# Mutating a nanobody against a putative transcriptional regulator

The starting design is a 113-residue nanobody that sits on a mostly helical surface of its target, a putative transcriptional regulator from Enterobacterales. Every structure here is a computed model of the two proteins together, and every binding outcome is a prediction drawn from those models, not a measurement.

Target sequence: MKRDSFTNGVIDQTLHWIDENIHERVTLDDLARKTGYSKWHFQRLFYARMSITAASYIRNAKLMRSVIDLKFSDRNIISIAEKYGFSSQQSYTRTFKHVMKCTPSLCRTRCDSSLTDMAPGDVCKACRQMFSHDE

Starting design: EVQLVESGGGVVQPGGSLRLSCVASRIIFLLLVTAWYRQTPGNQRDWLATITYDGKINYADSVKGRFTVSRDNAKNTVYLQMNSLRPEDTALYYCRDYILNYWGQGTLVTVSS

A model of the two together, with the target as the first chain:
């Protein structure tokens, strides 16, 4: 309990720091250095709480924040990819498609942007059709 | 604009069961890494379990064997099945999205005779 509580506090502080630095390059080395743990120990504690690696968490956080930019701004996709530290639009699109099961362009243009009146459990119809097709 | 909505709380006798649900209010915001927490008055929120979109799960030792987390990706919904409930499980139960760091409003579970 006490050791778990202290370790959990470190993970929550790490999540906060990642959030504040999401537009920059954040590596496992940076996180280990920040916390004072070895890379291996930090990754083990992180995974025990989060059920994913620190690298996967950072990637997913960047992608989901980019969805906000896709839906609620007119920034071009190249600029969004650069904002979140992707080396190219192609890299961003590949990663986005792997995680989100649709392209950034499709997400922006085909998913309903209205945030009112959506029922719980409704998924963007275009994205659901792509998921079903890929099966 | 993203909100998490918990439901399924209520009053149950010791030894009973409840199923809690957590859904994101906007369909494009996938629940990629979701956790359940609970809180009693005057205490910090306690982590219970985490589930990922591809189904990886971790549990706190205090609930392992009694609580089961699952998800329905088509509905973007995460569930917490609570069995063999005890009076000490009485708490406000929250879901948390780790990716965007959103919390729900909580659903109250009361275990009493």
């Amino acid at each position: 309990m006490k050791r778990d509580s202290f370790t959990n506090g470190v993970i929550d502080q790490t999540l906060h720091w990642i959030d504040e630095n999401i537009h920059e390059r954040v590596t496992l080395d940076d996180l280990a250095r920040k916390t004072g743990y070895s890379k291996w120990h930090f990754q083990r504690l992180f995974y025990a709480r989060m059920s994913i690696t620190a690298a996967s968490y950072i990637r997913n956080a960047k992608l989901m924040r980019s969805v906000i930019d896709l839906k609620f701004s007119d920034r071009n996709i190249i600029s969004i990819a650069e904002k979140y530290g992707f080396s190219s639009q192609q890299s961003y699109t590949r990663t986005f498609k792997h995680v989100m099961k649709c392209t950034p362009s499709l997400c922006r243009t085909r998913c309903d942007s209205s945030l009112t009146d959506m029922a719980p459990g409704d998924v963007c119809k275009a994205c659901r059709q792509m998921f079903s097709h890929d099966e | 604009e993203v909100q998490l909505v918990e439901s399924g709380g209520g009053v149950v006798q010791p030894g009973g069961s409840l199923r809690l649900s957590c859904v994101a209010s906007r369909i494009i915001f996938l629940l990629l890494v979701t956790a359940w927490y609970r809180q009693t008055p005057g205490n910090q929120r306690d982590w219970l379990a985490t589930i990922t979109y591809d189904g990886k799960i971790n549990y706190a030792d205090s609930v392992k064997g009694r609580f089961t987390v699952s998800r329905d990706n088509a509905k973007n919904t995460v569930y917490l099945q609570m069995n063999s409930l005890r009076p000490e499980d009485t708490a406000l139960y929250y879901c948390r999205d780790y990716i965007l760091n959103y919390w729900g409003q909580g659903t109250l579970v009361t275990v009493s005779s």

Residues are numbered sequentially along each chain, not by an antibody scheme. In the binder's CDR1, Phe29 lies against target Met64, Val67 and Ile68, Leu32 meets target Met64, and Val33 meets target Ile52. In CDR2, Thr50 hydrogen-bonds to the backbone of target Arg49, Thr52 rests on target Ser51 and Ile52, and Asn58 hydrogen-bonds to target Ser51 and the backbone of Tyr47 and Ala48. Framework residues Tyr37 and Trp47 also engage target Arg49.

In CDR3, Arg96 forms a salt bridge with target Asp12, Tyr98 lies on target Leu15 and Met50, and Ile99 contacts target Tyr57, Ala61 and Met64. Each mutation is made in the binder and compared with the parent sequence, meaning the best design up to that point.

## Tyr98→Leu

On a quick pass, Tyr98→Leu seems to hurt predicted binding badly. The parent's tyrosine covers target Leu15 and Met50, and its backbone hydrogen-bonds to target Tyr57. The mutant cannot be placed reliably on the target, so its contacts are unknown. Leucine is hydrophobic too, which suggests that the site needs something more specific, perhaps the reach or flat face of the ring.

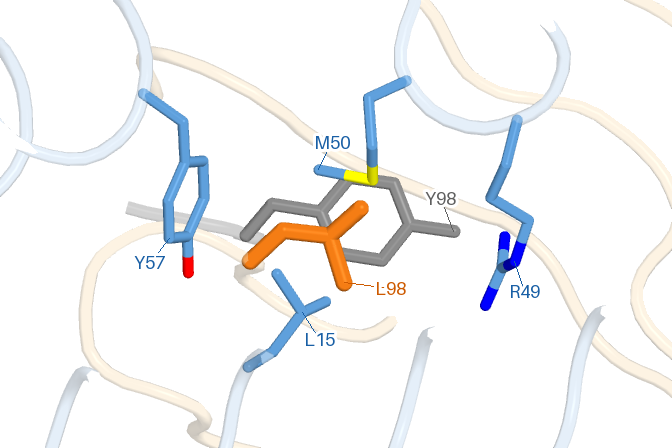
Tyr98→Leu, with the old side chain in gray, the new one in orange, and target Leu15, Arg49, Met50 and Tyr57 in blue. In every panel, a dashed line is a polar contact in that particular model; only those that persist from model to model count as bonds in the text.

## Ile27→Val

Once Ile27→Val is in place, the binder is predicted to hold the target about as before. Neither side chain at this CDR1 position keeps a stable contact with the target, so trimming a carbon plausibly costs little. The pose shifts and binder Leu100 meets target Arg65, without a clear benefit. The starting design remains the parent sequence.

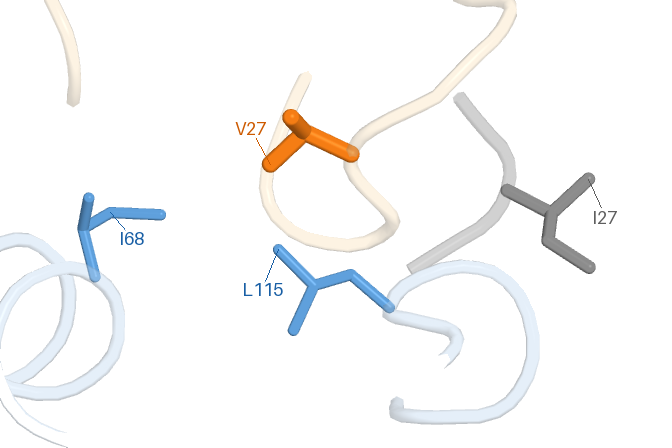
Ile27→Val near target Ile68 and Leu115, with the old binder laid onto the new pose.

## Ile27→Asn

The Ile27→Asn mutant is expected to gain affinity for the target. Where isoleucine has no lasting partner, asparagine just grazes target Thr116, and the pose shifts. A polar amide may suit this loosely engaged position better than the hydrocarbon of isoleucine or valine, but so faint a contact does not explain the gain. Asn27 is carried forward in the new parent sequence.

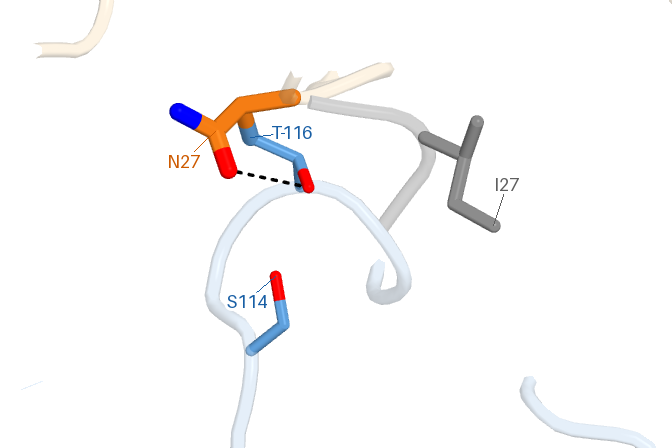
Ile27→Asn near target Ser114 and Thr116, with the old binder laid onto the new pose.

## Val33→Ile

At first look, Val33→Ile seems to help predicted binding. In the current parent, this CDR1 valine only brushes target Met50 and Ile52, whereas isoleucine settles against Ile52. Its extra carbon probably closes a small gap between hydrophobic side chains.

The gain comes despite losses elsewhere: binder Leu32 leaves target Met64, binder Thr50 leaves target Met50, and binder Asn58 gives up its hydrogen bond to the backbone of target Tyr47. The parent sequence now carries both Asn27 and Ile33.

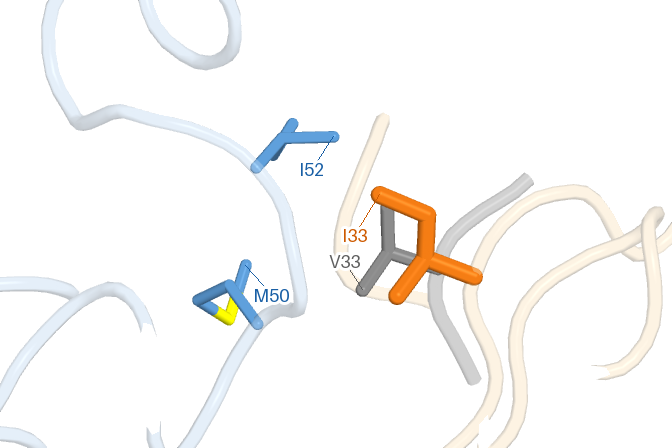
Val33→Ile beside target Met50 and Ile52.

## Tyr98→Asn

With Tyr98→Asn in place, the modelled binder holds the target far more loosely. Asparagine keeps the contacts with target Leu15 and Met50 and the backbone hydrogen bond to target Tyr57, but lacks the hydrogen bond that tyrosine makes to target Arg49 in this parent. Binder Arg96 gains contact with target Leu15, while binder Asn58 stops resting on target Ala48.

A small polar amide is probably a poor cover for this hydrophobic patch, even though it touches the same residues. Tyr98 stays.

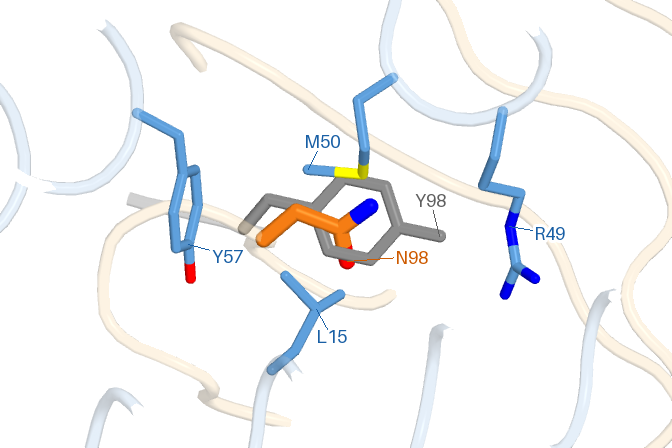
Tyr98→Asn among target Leu15, Arg49, Met50 and Tyr57.

## Ile33→Phe

The Ile33→Phe mutant is predicted to keep roughly the affinity of the parent sequence. The ring extends beyond target Ile52 to Met50 and Tyr57, but the pose shifts and binder Asn58 loses its packing against target Ala48. The wider contact may be offset by the adjustment needed to fit it. Ile33 is retained.

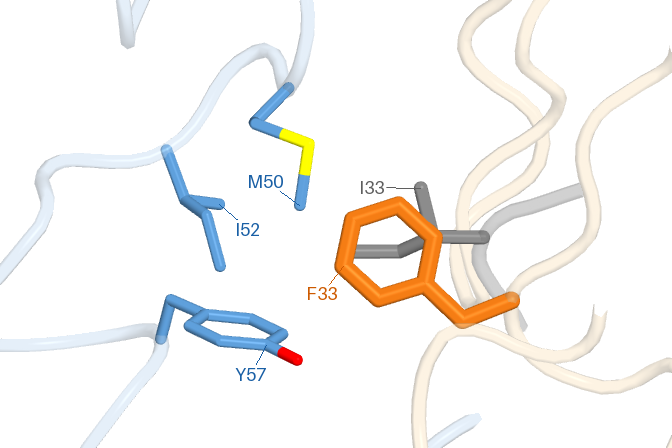
Ile33→Phe with target Met50, Ile52 and Tyr57.

## Ile99→Val

On a quick pass, Ile99→Val seems neutral for predicted binding. Valine keeps this CDR3 position on target Met64, and adds contact with target Phe131 and a backbone hydrogen bond to target Arg65. Binder Ile28, Phe29 and Asp54 reach target Pro120, Cys127 and Ser132, respectively, but binder Ile33 comes away from target Ile52. These changes may cancel, and the parent sequence stands.

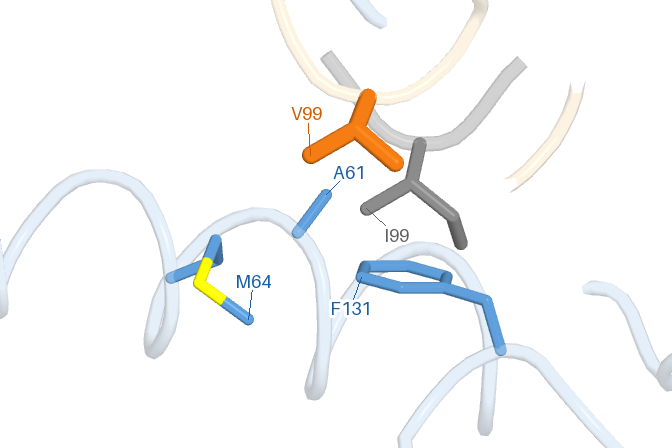
Ile99→Val with target Ala61, Met64 and Phe131.

## Lys56→Gly

Once Lys56→Gly is made, the binder is expected to bind much as before. The CDR2 lysine leans on target Ser51, which glycine hardly reaches. Meanwhile, binder Leu32 and Ile99 pick up target Met64 and Ala61, respectively. Either the lysine contributes little or these contacts make up for it. The mutation is not kept.

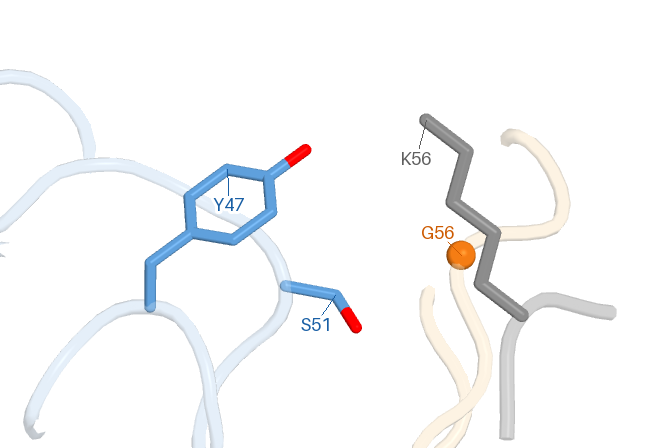
Lys56→Gly near target Tyr47 and Ser51.

## Tyr98→Val

The Tyr98→Val mutant is predicted to lose affinity for the target. Valine contacts target Leu15, Met50 and now Tyr57, and keeps the backbone hydrogen bond to Tyr57, but the hydrogen bond to target Arg49 is gone. The pose shifts, bringing binder Asn58 against that arginine.

Leucine, asparagine and valine all lack the ring and its hydroxyl. The Arg49 bond is unlikely to be the whole story, because leucine fares badly against a parent that does not show it. Aromatic size and shape probably matter too, and Tyr98 is kept.

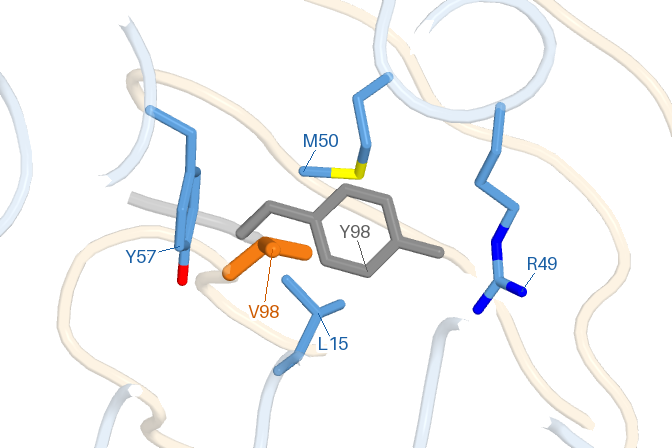
Tyr98→Val among target Leu15, Arg49, Met50 and Tyr57.

## Arg26→Asn

At first look, Arg26→Asn seems to leave predicted binding about level. Neither residue at this CDR1 position engages the target consistently, which may be why the positive charge is dispensable. Nearby, binder Ile28 gains contact with target Phe72, but the parent sequence is unchanged.

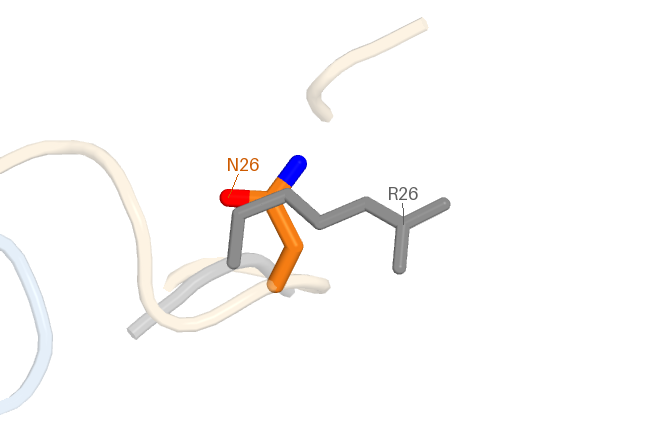
Arg26→Asn, with the old binder laid onto the new pose and no target residue close enough to draw.

## Asp54→Glu

With Asp54→Glu in place, the modelled binder holds the target about as tightly as its parent. The mutation lengthens a CDR2 side chain while preserving its negative charge, and neither version finds a steady partner. The pose shifts and binder Leu32 returns to target Met64, to no clear advantage. Asp54 stays.

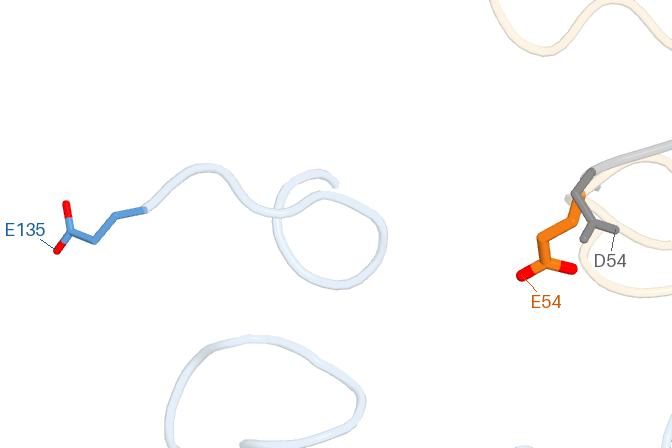
Asp54→Glu with target Glu135.

## Asn58→Gln

The Asn58→Gln mutant is expected to roughly match the parent's affinity. Both amides hydrogen-bond to target Ser51 and rest on target Ala48. The longer glutamine loses the hydrogen bond to the Ala48 backbone and instead lies against target Arg49. This looks like an even trade for CDR2, and Asn58 is retained.

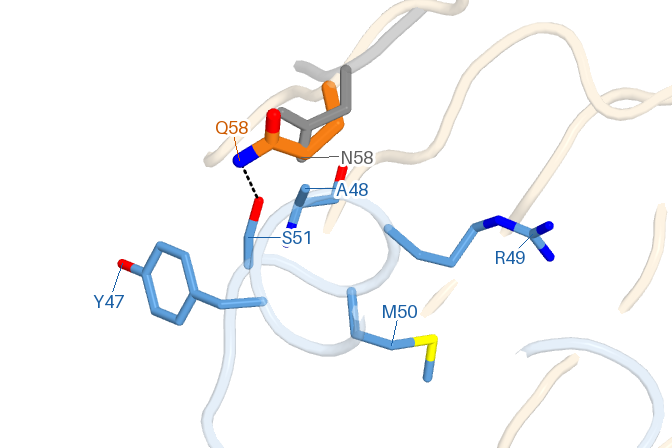
Asn58→Gln alongside target Tyr47, Ala48, Arg49, Met50 and Ser51.

## Tyr53→Thr

A quick pass on Tyr53→Thr suggests little change in predicted binding. Neither residue makes a persistent target contact from this part of CDR2, although the mutant gains a hydrogen bond between the backbones of binder Asn27 and target Thr116. The contrast with binder Tyr98 suggests that a tyrosine's value depends on having a surface to cover. The parent sequence stands.

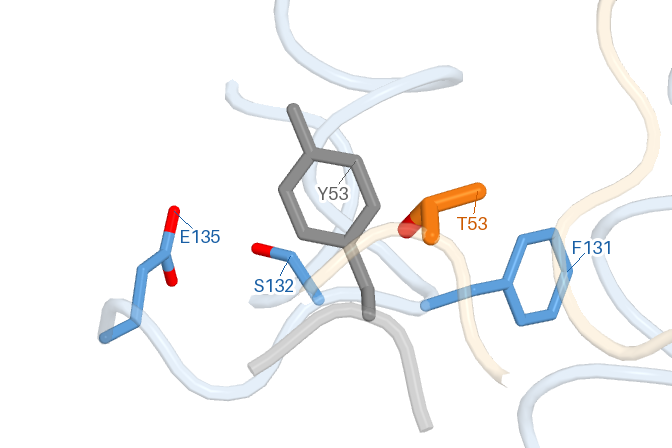
Tyr53→Thr with target Phe131, Ser132 and Glu135.

## Thr50→Pro

Once Thr50→Pro is introduced, the binder is predicted to bind far more loosely. The parent's CDR2 threonine hydrogen-bonds to the backbone of target Arg49, while the mutant yields no trustworthy bound arrangement. Proline has neither a hydroxyl nor a backbone NH, and its ring restricts the chain. It probably removes the bond and may also distort the local strand. Thr50 stays.

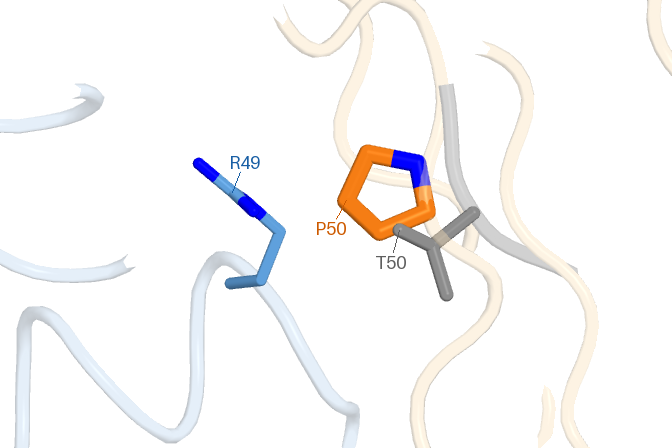
Thr50→Pro beside target Arg49, with the mutant laid onto the earlier design's pose.

## Leu100→Gly

The Leu100→Gly mutant is computed to keep about the same affinity. Leucine in CDR3 lies against target Arg65, and glycine leaves only a trace of that contact. Binder Ile28, Leu32 and Tyr98 gain packing with target Phe72, Met64 and Tyr57, respectively, which may compensate for the missing side chain. The mutation is not carried forward.

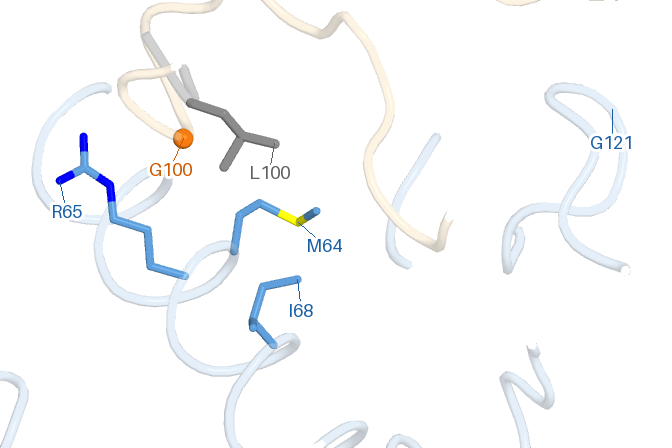
Leu100→Gly with target Met64, Arg65, Ile68 and Gly121.

## Asp54→Ala

On a quick pass, Asp54→Ala seems neutral for predicted binding. Aspartate has no stable target partner, and alanine only skims target Phe131. Binder Ile28 and Leu32 again pick up target Phe72 and Met64. Taken with the glutamate mutant, this suggests that neither charge nor length matters much here, and Asp54 remains.

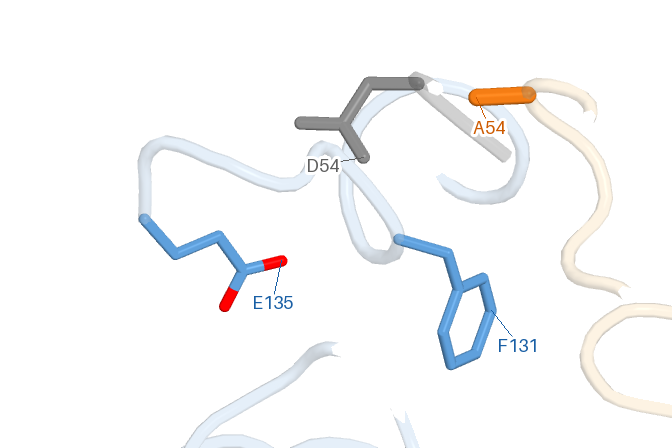
Asp54→Ala with target Phe131 and Glu135.

## Ile27→Asn + Val33→Ile

The best design overall carries Ile27→Asn + Val33→Ile. It is predicted to bind better than the starting design, and its interface is modelled with confidence.

Final design: EVQLVESGGGVVQPGGSLRLSCVASRNIFLLLITAWYRQTPGNQRDWLATITYDGKINYADSVKGRFTVSRDNAKNTVYLQMNSLRPEDTALYYCRDYILNYWGQGTLVTVSS

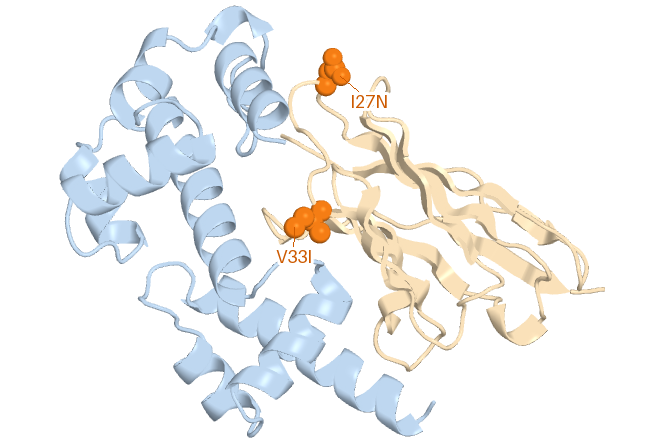
The whole final complex, with the target in pale blue, the binder in pale orange, and the side chains from Ile27→Asn + Val33→Ile as orange spheres.

## What this target wants from a binder

The predictions favor hydrophobic cover for target Leu15, Met50 and Ile52, combined with hydrogen bonds around target Arg49. The clearest preference is tyrosine at binder position 98, which supplies both packing and hydrogen bonding. Threonine at 50 bonds to the target backbone and appears worth keeping, though proline is the only alternative tested. At 33, isoleucine is favored over valine, and phenylalanine offers nothing further. At 27, asparagine is favored over the hydrophobic residues tried, for reasons the contacts leave unclear.

In the final model, binder Arg96 pairs with target Asp12, binder Tyr37 hydrogen-bonds to target Asp12 and Arg49, binder Trp47 covers target Asn8 and Arg49, and binder Asn101 hydrogen-bonds to target Asp19. Binder Asp61 lies near target Asp4, a possible source of repulsion. None of these binder positions is mutated, so their importance is inferred from structure alone.

The substitutions tried at binder positions 26, 53, 54, 56, 58, 99 and 100 make little predicted difference, even when they add contacts. What the predictions disfavor is a smaller, nonaromatic side chain at 98 or a proline at 50.